Substitutions in a nanobody against a Bacillales helicase domain protein

The target is a DNA/RNA helicase domain-containing protein from Bacillales.

Target sequence: MEETGNFNGWDKQAFEFKVLDTPQEVYVKVKEKNDEGYNARMLAGYAWDWTSQKQGNGNGEINDVKIPEHHFSMPWNARSLSTTWAIKADGINQIGCVHTSQGLEFDYVGIIIGNDLTYDNASGYLYADYSEYKDKMGKRGLKNDNEQLTELVKNVYKTLLSRGMKGCYVYCRDKKLEAYLKERLALVSGS

Starting nanobody, numbered sequentially rather than by an antibody scheme: EVQLQESGGGLVQAGGSLRLSCAASGRTGRIWSEGWFRQAPGKEREFVAEINTYLGNTYYADSVKGRFTISRDNAKNTVYLQMNSLKPEDTAVYYCAALDYGRRTFNYWGQGTQVTVSS

This is the structural model for those sequences.
Amino acid sequence: MEETGNFNGWDKQAFEFKVLDTPQEVYVKVKEKNDEGYNARMLAGYAWDWTSQKQGNGNGEINDVKIPEHHFSMPWNARSLSTTWAIKADGINQIGCVHTSQGLEFDYVGIIIGNDLTYDNASGYLYADYSEYKDKMGKRGLKNDNEQLTELVKNVYKTLLSRGMKGCYVYCRDKKLEAYLKERLALVSGS
Amino acid sequence: EVQLQESGGGLVQAGGSLRLSCAASGRTGRIWSEGWFRQAPGKEREFVAEINTYLGNTYYADSVKGRFTISRDNAKNTVYLQMNSLKPEDTAVYYCAALDYGRRTFNYWGQGTQVTVSS
Repeated sequence: MEETGNFNGWDKQAFEFKVLDTPQEVYVKVKEKNDEGYNARMLAGYAWDWTSQKQGNGNGEINDVKIPEHHFSMPWNARSLSTTWAIKADGINQIGCVHTSQGLEFDYVGIIIGNDLTYDNASGYLYADYSEYKDKMGKRGLKNDNEQLTELVKNVYKTLLSRGMKGCYVYCRDKKLEAYLKERLALVSGS
Repeated sequence: EVQLQESGGGLVQAGGSLRLSCAASGRTGRIWSEGWFRQAPGKEREFVAEINTYLGNTYYADSVKGRFTISRDNAKNTVYLQMNSLKPEDTAVYYCAALDYGRRTFNYWGQGTQVTVSS
């Protein structure tokens, strides 16, 4: 419960929180809100490199955020132009991170959780995957300290989740995490 | 429901060009991607090209890169496959396909259009 936020006492009509099965559904929901005139953007944790010219990309394009199993590919926003990204019309087609969304608030956010965070059914704990967390400076010295790495990664996602004032749509690449979040949501909403 | 209708197939000489069209109707707002697949006699259906409906990203099979171009006219809900420098091995039934944004694999298919490339 503490890991996914506390929904006790919130007005169901005033805040919308959903865990969706595909990243496409998250994008479509955010785009719908954007087209209705709300301030809505896509966000992700540091589970993908920023490598606009990377050959391993296969296309030579700037679409670093890739989920091939869902035919989903989007670019990061321009790091130097994060304020412009938040207000320009085509900003919906770029994904922000915790740094490029700093100091910004949105009506709705779509959040893509990569394989950097997972849930272990056997232990019942969330944990981070060092190799999947791509902020090299941020993880320096944590290769052998999974507890601290997990807290770092959880704090990234807590911050991203706080950016949506009216609603939040989440996709988890890790299916165990998805199931965990859906179960926690069902318990607090009574759905 | 999404319905897909291909057109533009036919007989063409090697080295020639042909343009296929795929018109989508019905609940087209659910389409995440559209693409082309082909099936030659006695072979399995193979991927040819894909375009993302929302973002515009394109993808091609290695066998057609540089010769085929996929494009989309959003106003007409129509996807095109421009096929240049055609070879006899491009002979196949070409199928238009669409991916619902709630699914992982292409789940809408057209009836197919025959492309025959003579030597």

All structures and binding outcomes here are computed predictions, and none comes from an experiment.

The first mutant is F106L, in the nanobody's CDR3, where the phenylalanine only grazes H71 of the target. Computed binding goes down sharply relative to the starting design, which remains the current lead. The mutant cannot be placed on the target with confidence, so there are no new contacts to inspect. Such a light touch hardly explains so large a loss, though the ring may also support the conformation of the loop.

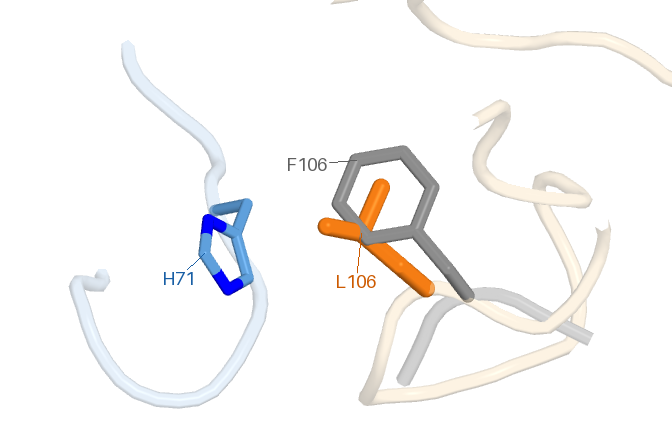
F106L beside target H71, with the old side chain in gray, the new one in orange and the target's residues in blue. Throughout, dashed lines are the polar contacts of just the one model drawn; the text follows the consensus of the predictions, so the two can differ.

Y101R changes a CDR3 tyrosine that lies against Q24, E25 and V28 on a target helix, with its backbone hydrogen bonded to target T22. The mutant is predicted to bind about as well as the current lead and is not kept. Arginine retains the T22 bond and the packing against Q24 and V28, gives up E25 and adds a backbone bond to Q24, while nanobody W32 picks up target V28. The aliphatic stem of arginine can apparently stand in for the ring.

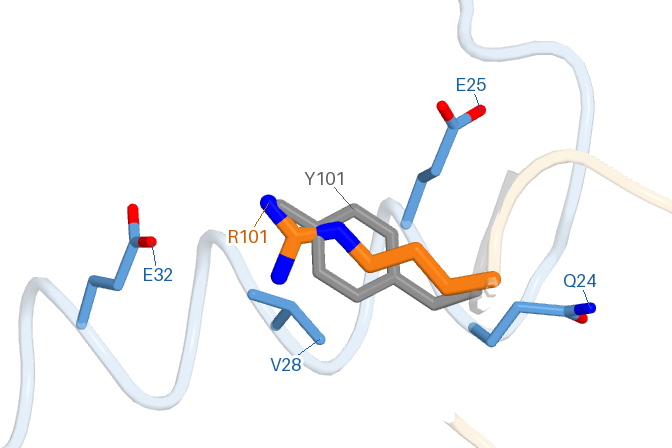
Y101R with target Q24, E25, V28 and E32.

In CDR2, Y59F removes the hydroxyl from a tyrosine that just brushes target S73. The substitution is predicted to be harmless but brings no gain, so the tyrosine stays. Phenylalanine makes the same marginal contact, suggesting that the hydroxyl contributes little in this background.

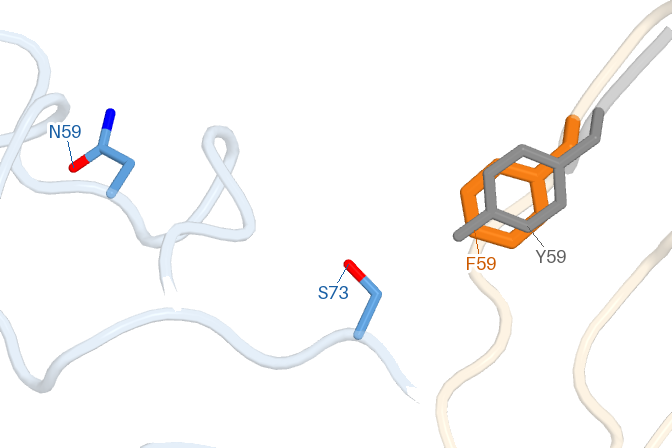
Y59F with target N59 and S73.

Y101L puts a branched aliphatic side chain in place of the tyrosine that covers target Q24, E25 and V28 and bonds through its backbone to T22. Computed binding goes up, and this mutant becomes the current lead. Leucine keeps only the packing against Q24 and V28, but hydrogen bonds appear elsewhere: the backbone of nanobody G102 reaches target Q24, and nanobody N57 and Y59 both engage the side chain of target S73. The smaller residue may let the nanobody settle more favorably, with benefits reaching as far as CDR2.

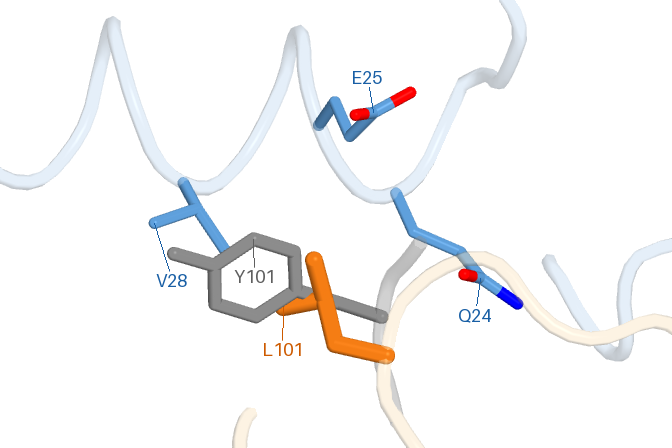
Y101L with target Q24, E25 and V28.

On this background, F106Y adds a hydroxyl to a ring that now rests against target H71. The mutant is predicted to bind worse and is set aside. Tyrosine still meets H71, and a backbone hydrogen bond to target Q24 moves from nanobody G102 to L101. That exchange does not clearly explain the loss, but the hydroxyl may be awkward to accommodate without a polar partner.

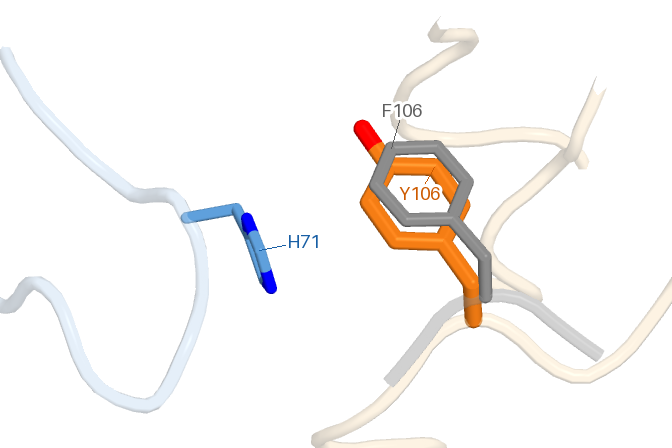
F106Y with target H71.

L55R introduces a positive charge in CDR2, where the leucine nestles among target Y27, M74 and N93. The result is a large predicted loss, and the leucine is retained. No reliable arrangement of the complex emerges. The tyrosine ring and methionine make this patch substantially nonpolar, so it probably cannot repay the cost of stripping water from a guanidinium group.

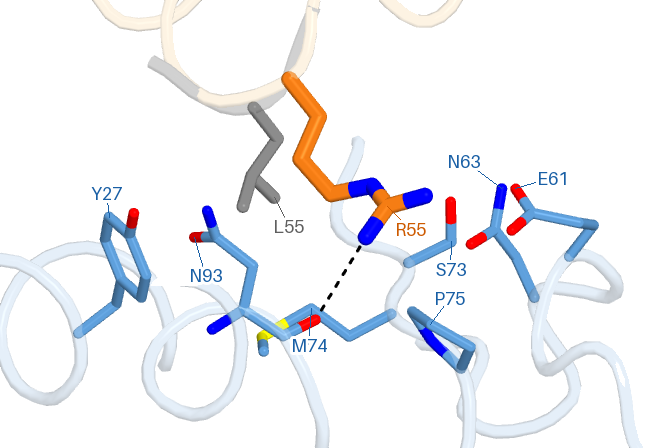
L55R with target Y27, E61, N63, S73, M74, P75 and N93.

L55I exchanges the same leucine, in contact with target Y27, M74 and N93, for its beta-branched isomer. Computed binding is essentially unchanged, and the current lead stands. Isoleucine reaches the same residues, although nanobody R103 loses its backbone hydrogen bond to target Q24. The patch seems to accept a different shape when size and hydrophobicity are preserved.

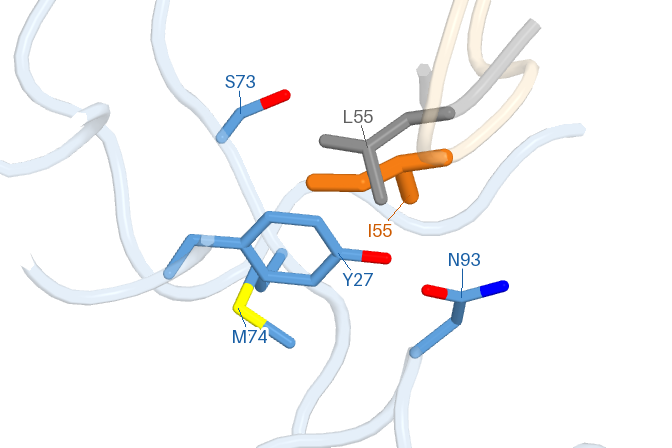
L55I with target Y27, S73, M74 and N93.

L101F returns an aromatic ring to the position where leucine sits against target Q24 and V28. It is predicted to destabilize the complex and is not carried forward. Phenylalanine adds contact with target E25, but the backbones of nanobody G102 and R103 both lose their hydrogen bonds to Q24. As with the original tyrosine, a rigid ring may keep the loop from lying as well against the helix as it does with leucine.

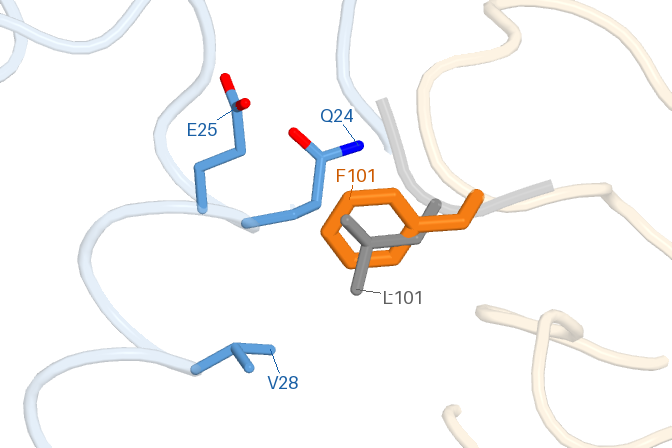
L101F with target Q24, E25 and V28.

In CDR1, W32T replaces a tryptophan that contacts target Q24, Y27 and F72 and hydrogen bonds to the backbone of H71. Computed binding drops steeply, so the tryptophan stays. The prediction gives no trustworthy binding geometry. The indole spans the target's helix and the start of its strand, and threonine is presumably much too short to bridge them.

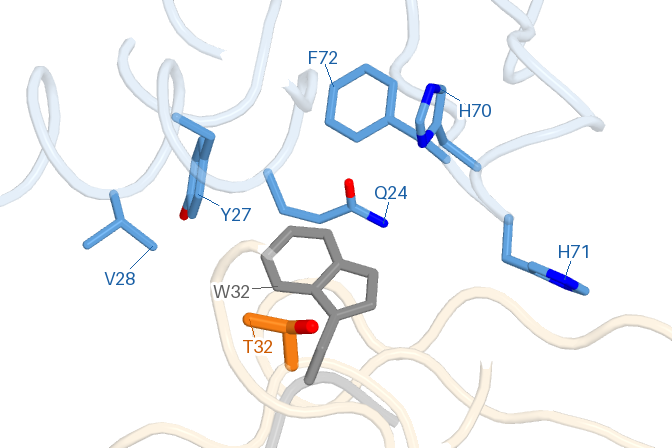
W32T with target Q24, Y27, V28, H70, H71 and F72.

L99F enlarges a CDR3 leucine that leans on target H71. This substitution is predicted to be very harmful and is discarded. Phenylalanine still touches H71, but the nanobody shifts on the target. Its N57 and R104 gain packing against target N63 and T22, respectively. Meanwhile N57 loses its bond to the backbone of target S73, nanobody Y59 loses its bond to the same serine, and L101 comes away from target V28. The likely reading is that the ring does not fit the space beside H71 and levers the rest of the interface out of position.

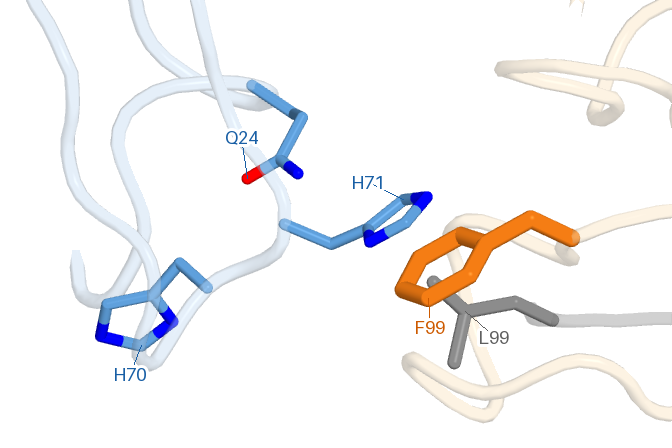
L99F with target Q24, H70 and H71.

With L55W, an indole takes the place of the leucine lying against target Y27, M74 and N93. The mutant is predicted to bind worse, leaving the current lead in place. Tryptophan hydrogen bonds to target Y27 and N93 and spreads over Y27, F72, S73 and M74, and nanobody W32 gains contact with target V28. However, the bond from nanobody N57 to the S73 backbone disappears, as does the one from the G102 backbone to target Q24. A richer set of local contacts seems to be outweighed by the disturbance that the extra bulk causes elsewhere.

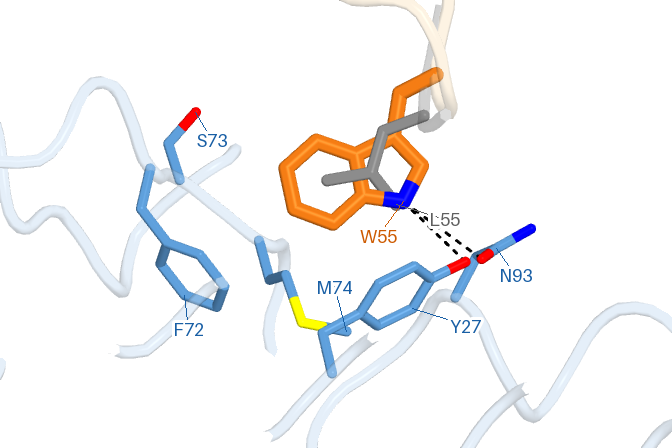
L55W with target Y27, F72, S73, M74 and N93.

L55V makes the side chain facing target Y27, M74 and N93 one carbon smaller. It is predicted to destabilize the complex severely and is not kept. The mutant has no dependable docked structure. Since isoleucine is tolerated, beta branching alone is an unlikely cause, and valine may simply lack the reach to fill the patch.

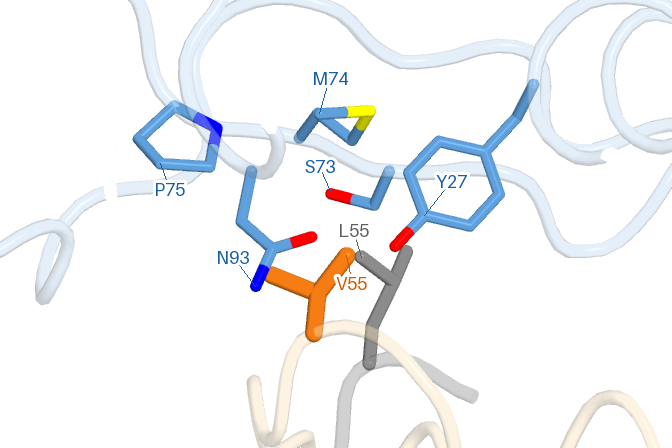
L55V with target Y27, S73, M74, P75 and N93.

W32N substitutes an amide for the indole that lies across target Q24, Y27 and F72 and bonds to the H71 backbone. The predicted loss is large, and the current lead is unchanged. No convincing placement is found for the nanobody. Asparagine can donate a hydrogen bond, but like threonine it is small and polar, which suggests that this position depends on the length and broad surface of tryptophan.

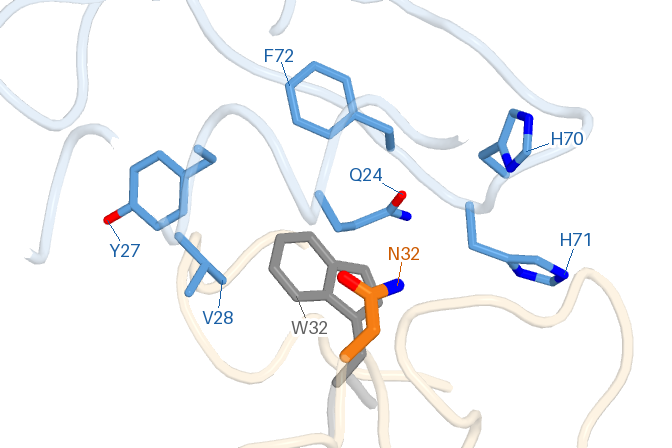
W32N with target Q24, Y27, V28, H70, H71 and F72.

E50N shortens and neutralizes a CDR2 glutamate that both lies against target H71 and hydrogen bonds to it. The mutant is predicted to bind far worse, so the glutamate remains. The modelled complex is too uncertain to show new contacts. A carboxylate is a good acceptor for a histidine NH, and asparagine may be too short or too weak a partner, although this substitution cannot separate length from charge.

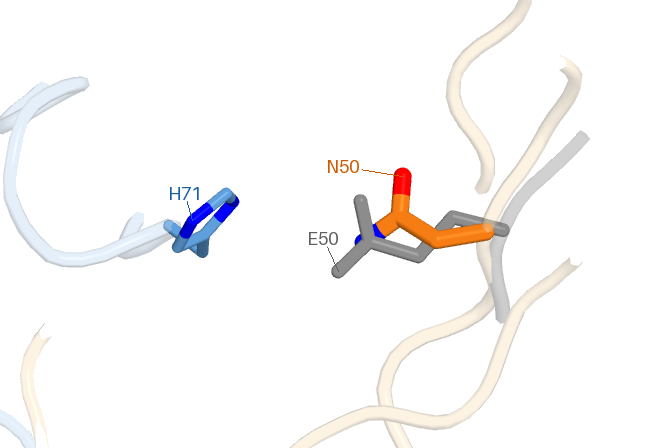
E50N with target H71.

L55M offers an unbranched thioether in place of the leucine that meets target Y27, M74 and N93. The substitution is predicted to stabilize the complex, and Y101L+L55M becomes the current lead. Methionine touches the same residues, so the contacts alone do not explain the gain. It plausibly fits them more closely, being longer than valine, more flexible than leucine or isoleucine, slimmer than tryptophan and free of arginine's charge. Sulfur also tends to interact well with aromatic rings such as that of Y27.

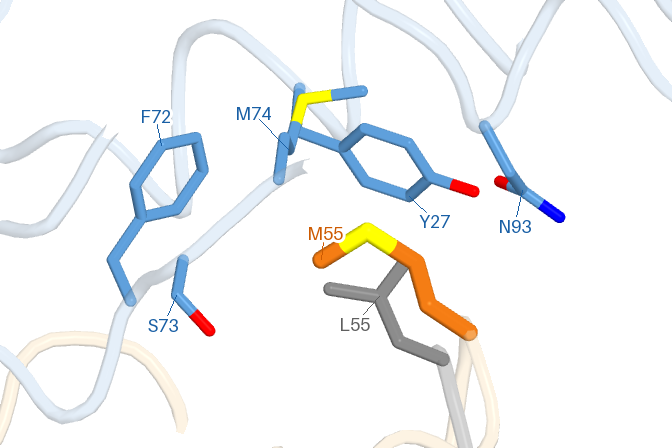
L55M with target Y27, F72, S73, M74 and N93.

Next door, Y54R replaces a tyrosine that lies along the target helix at Y27, V28 and K31. Computed binding goes down a long way, and the tyrosine is kept. Arginine holds on to Y27 alone, nanobody L101 loses its packing against target Q24, and nanobody R104 ends up near the similarly charged target K175. Losing the ring's coverage of the helix probably matters, and a positive charge in the neighborhood of K31 may add to the cost.

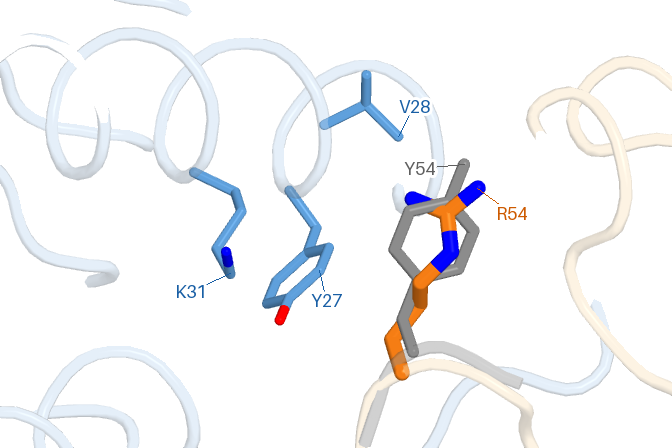
Y54R with target Y27, V28 and K31.

R103L removes the charge from a CDR3 arginine that now makes only glancing contact with target Q24 and H71. The substitution is predicted to be harmful and is not adopted. Leucine skims Q24 alone, and nanobody Y54 loses contact with target K31. These small changes leave the cause unclear, though the arginine may help shape the loop or complement the acidic residues on this face of the target.

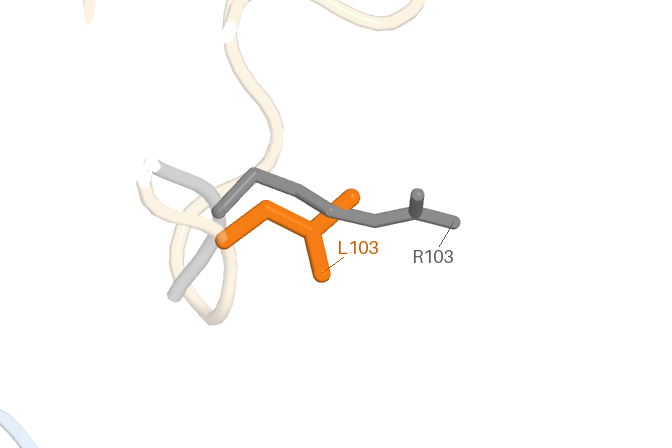
R103L, with no target residue close enough to be drawn.

The best design overall is Y101L+L55M. It is predicted to bind far better than the starting nanobody, and its interface is modelled with moderate confidence.

Final nanobody: EVQLQESGGGLVQAGGSLRLSCAASGRTGRIWSEGWFRQAPGKEREFVAEINTYMGNTYYADSVKGRFTISRDNAKNTVYLQMNSLKPEDTAVYYCAALDLGRRTFNYWGQGTQVTVSS

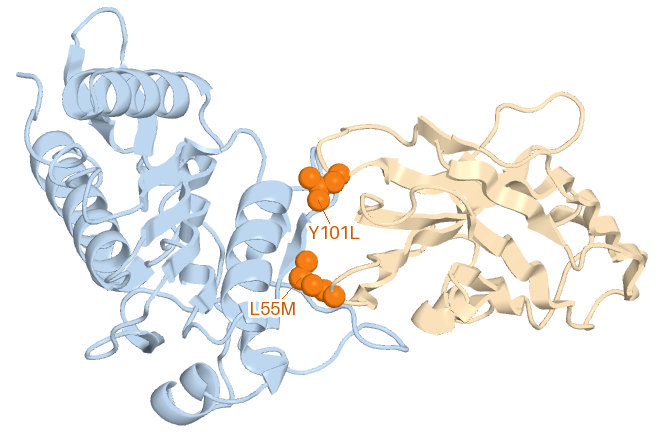
The whole final complex, with the target in pale blue, the nanobody in pale orange and the side chains changed by Y101L+L55M as orange spheres.

The predictions favor a binder that grips both the target's helix from Q24 to K31 and its loop and strand from E69 to M74. Target H71 is central. Nanobody W32 bonds to its backbone while bridging to the helix, E50 bonds to its side chain, L99 and F106 flank it, and R104 adds a backbone hydrogen bond while resting on target E69 and H70. Among the residues tried, the preference is for tryptophan at 32, glutamate at 50, leucine at 99 and phenylalanine at 106.

Along the helix, the predictions favor tyrosine at nanobody position 54 and a compact leucine at 101. The target patch of Y27, M74 and N93 is best served by a medium-sized nonpolar residue at 55, with methionine ahead of leucine and isoleucine. Nanobody N57 and Y59 supply hydrogen bonds to target S73, although no mutant isolates their worth in the final design, and arginine is preferred to leucine at 103 despite its slight contact.

For computed binding, the things to avoid in the nanobody are small polar residues at 32, a shorter neutral residue at 50, arginine at 54 or 55, and a side chain as small as valine or as large as tryptophan at 55. Phenylalanine at 99 or 101 and leucine or tyrosine at 106 are also disfavored. Added bulk deserves particular caution, because in these models the contacts it gains often come at the expense of hydrogen bonds to target Q24 or S73.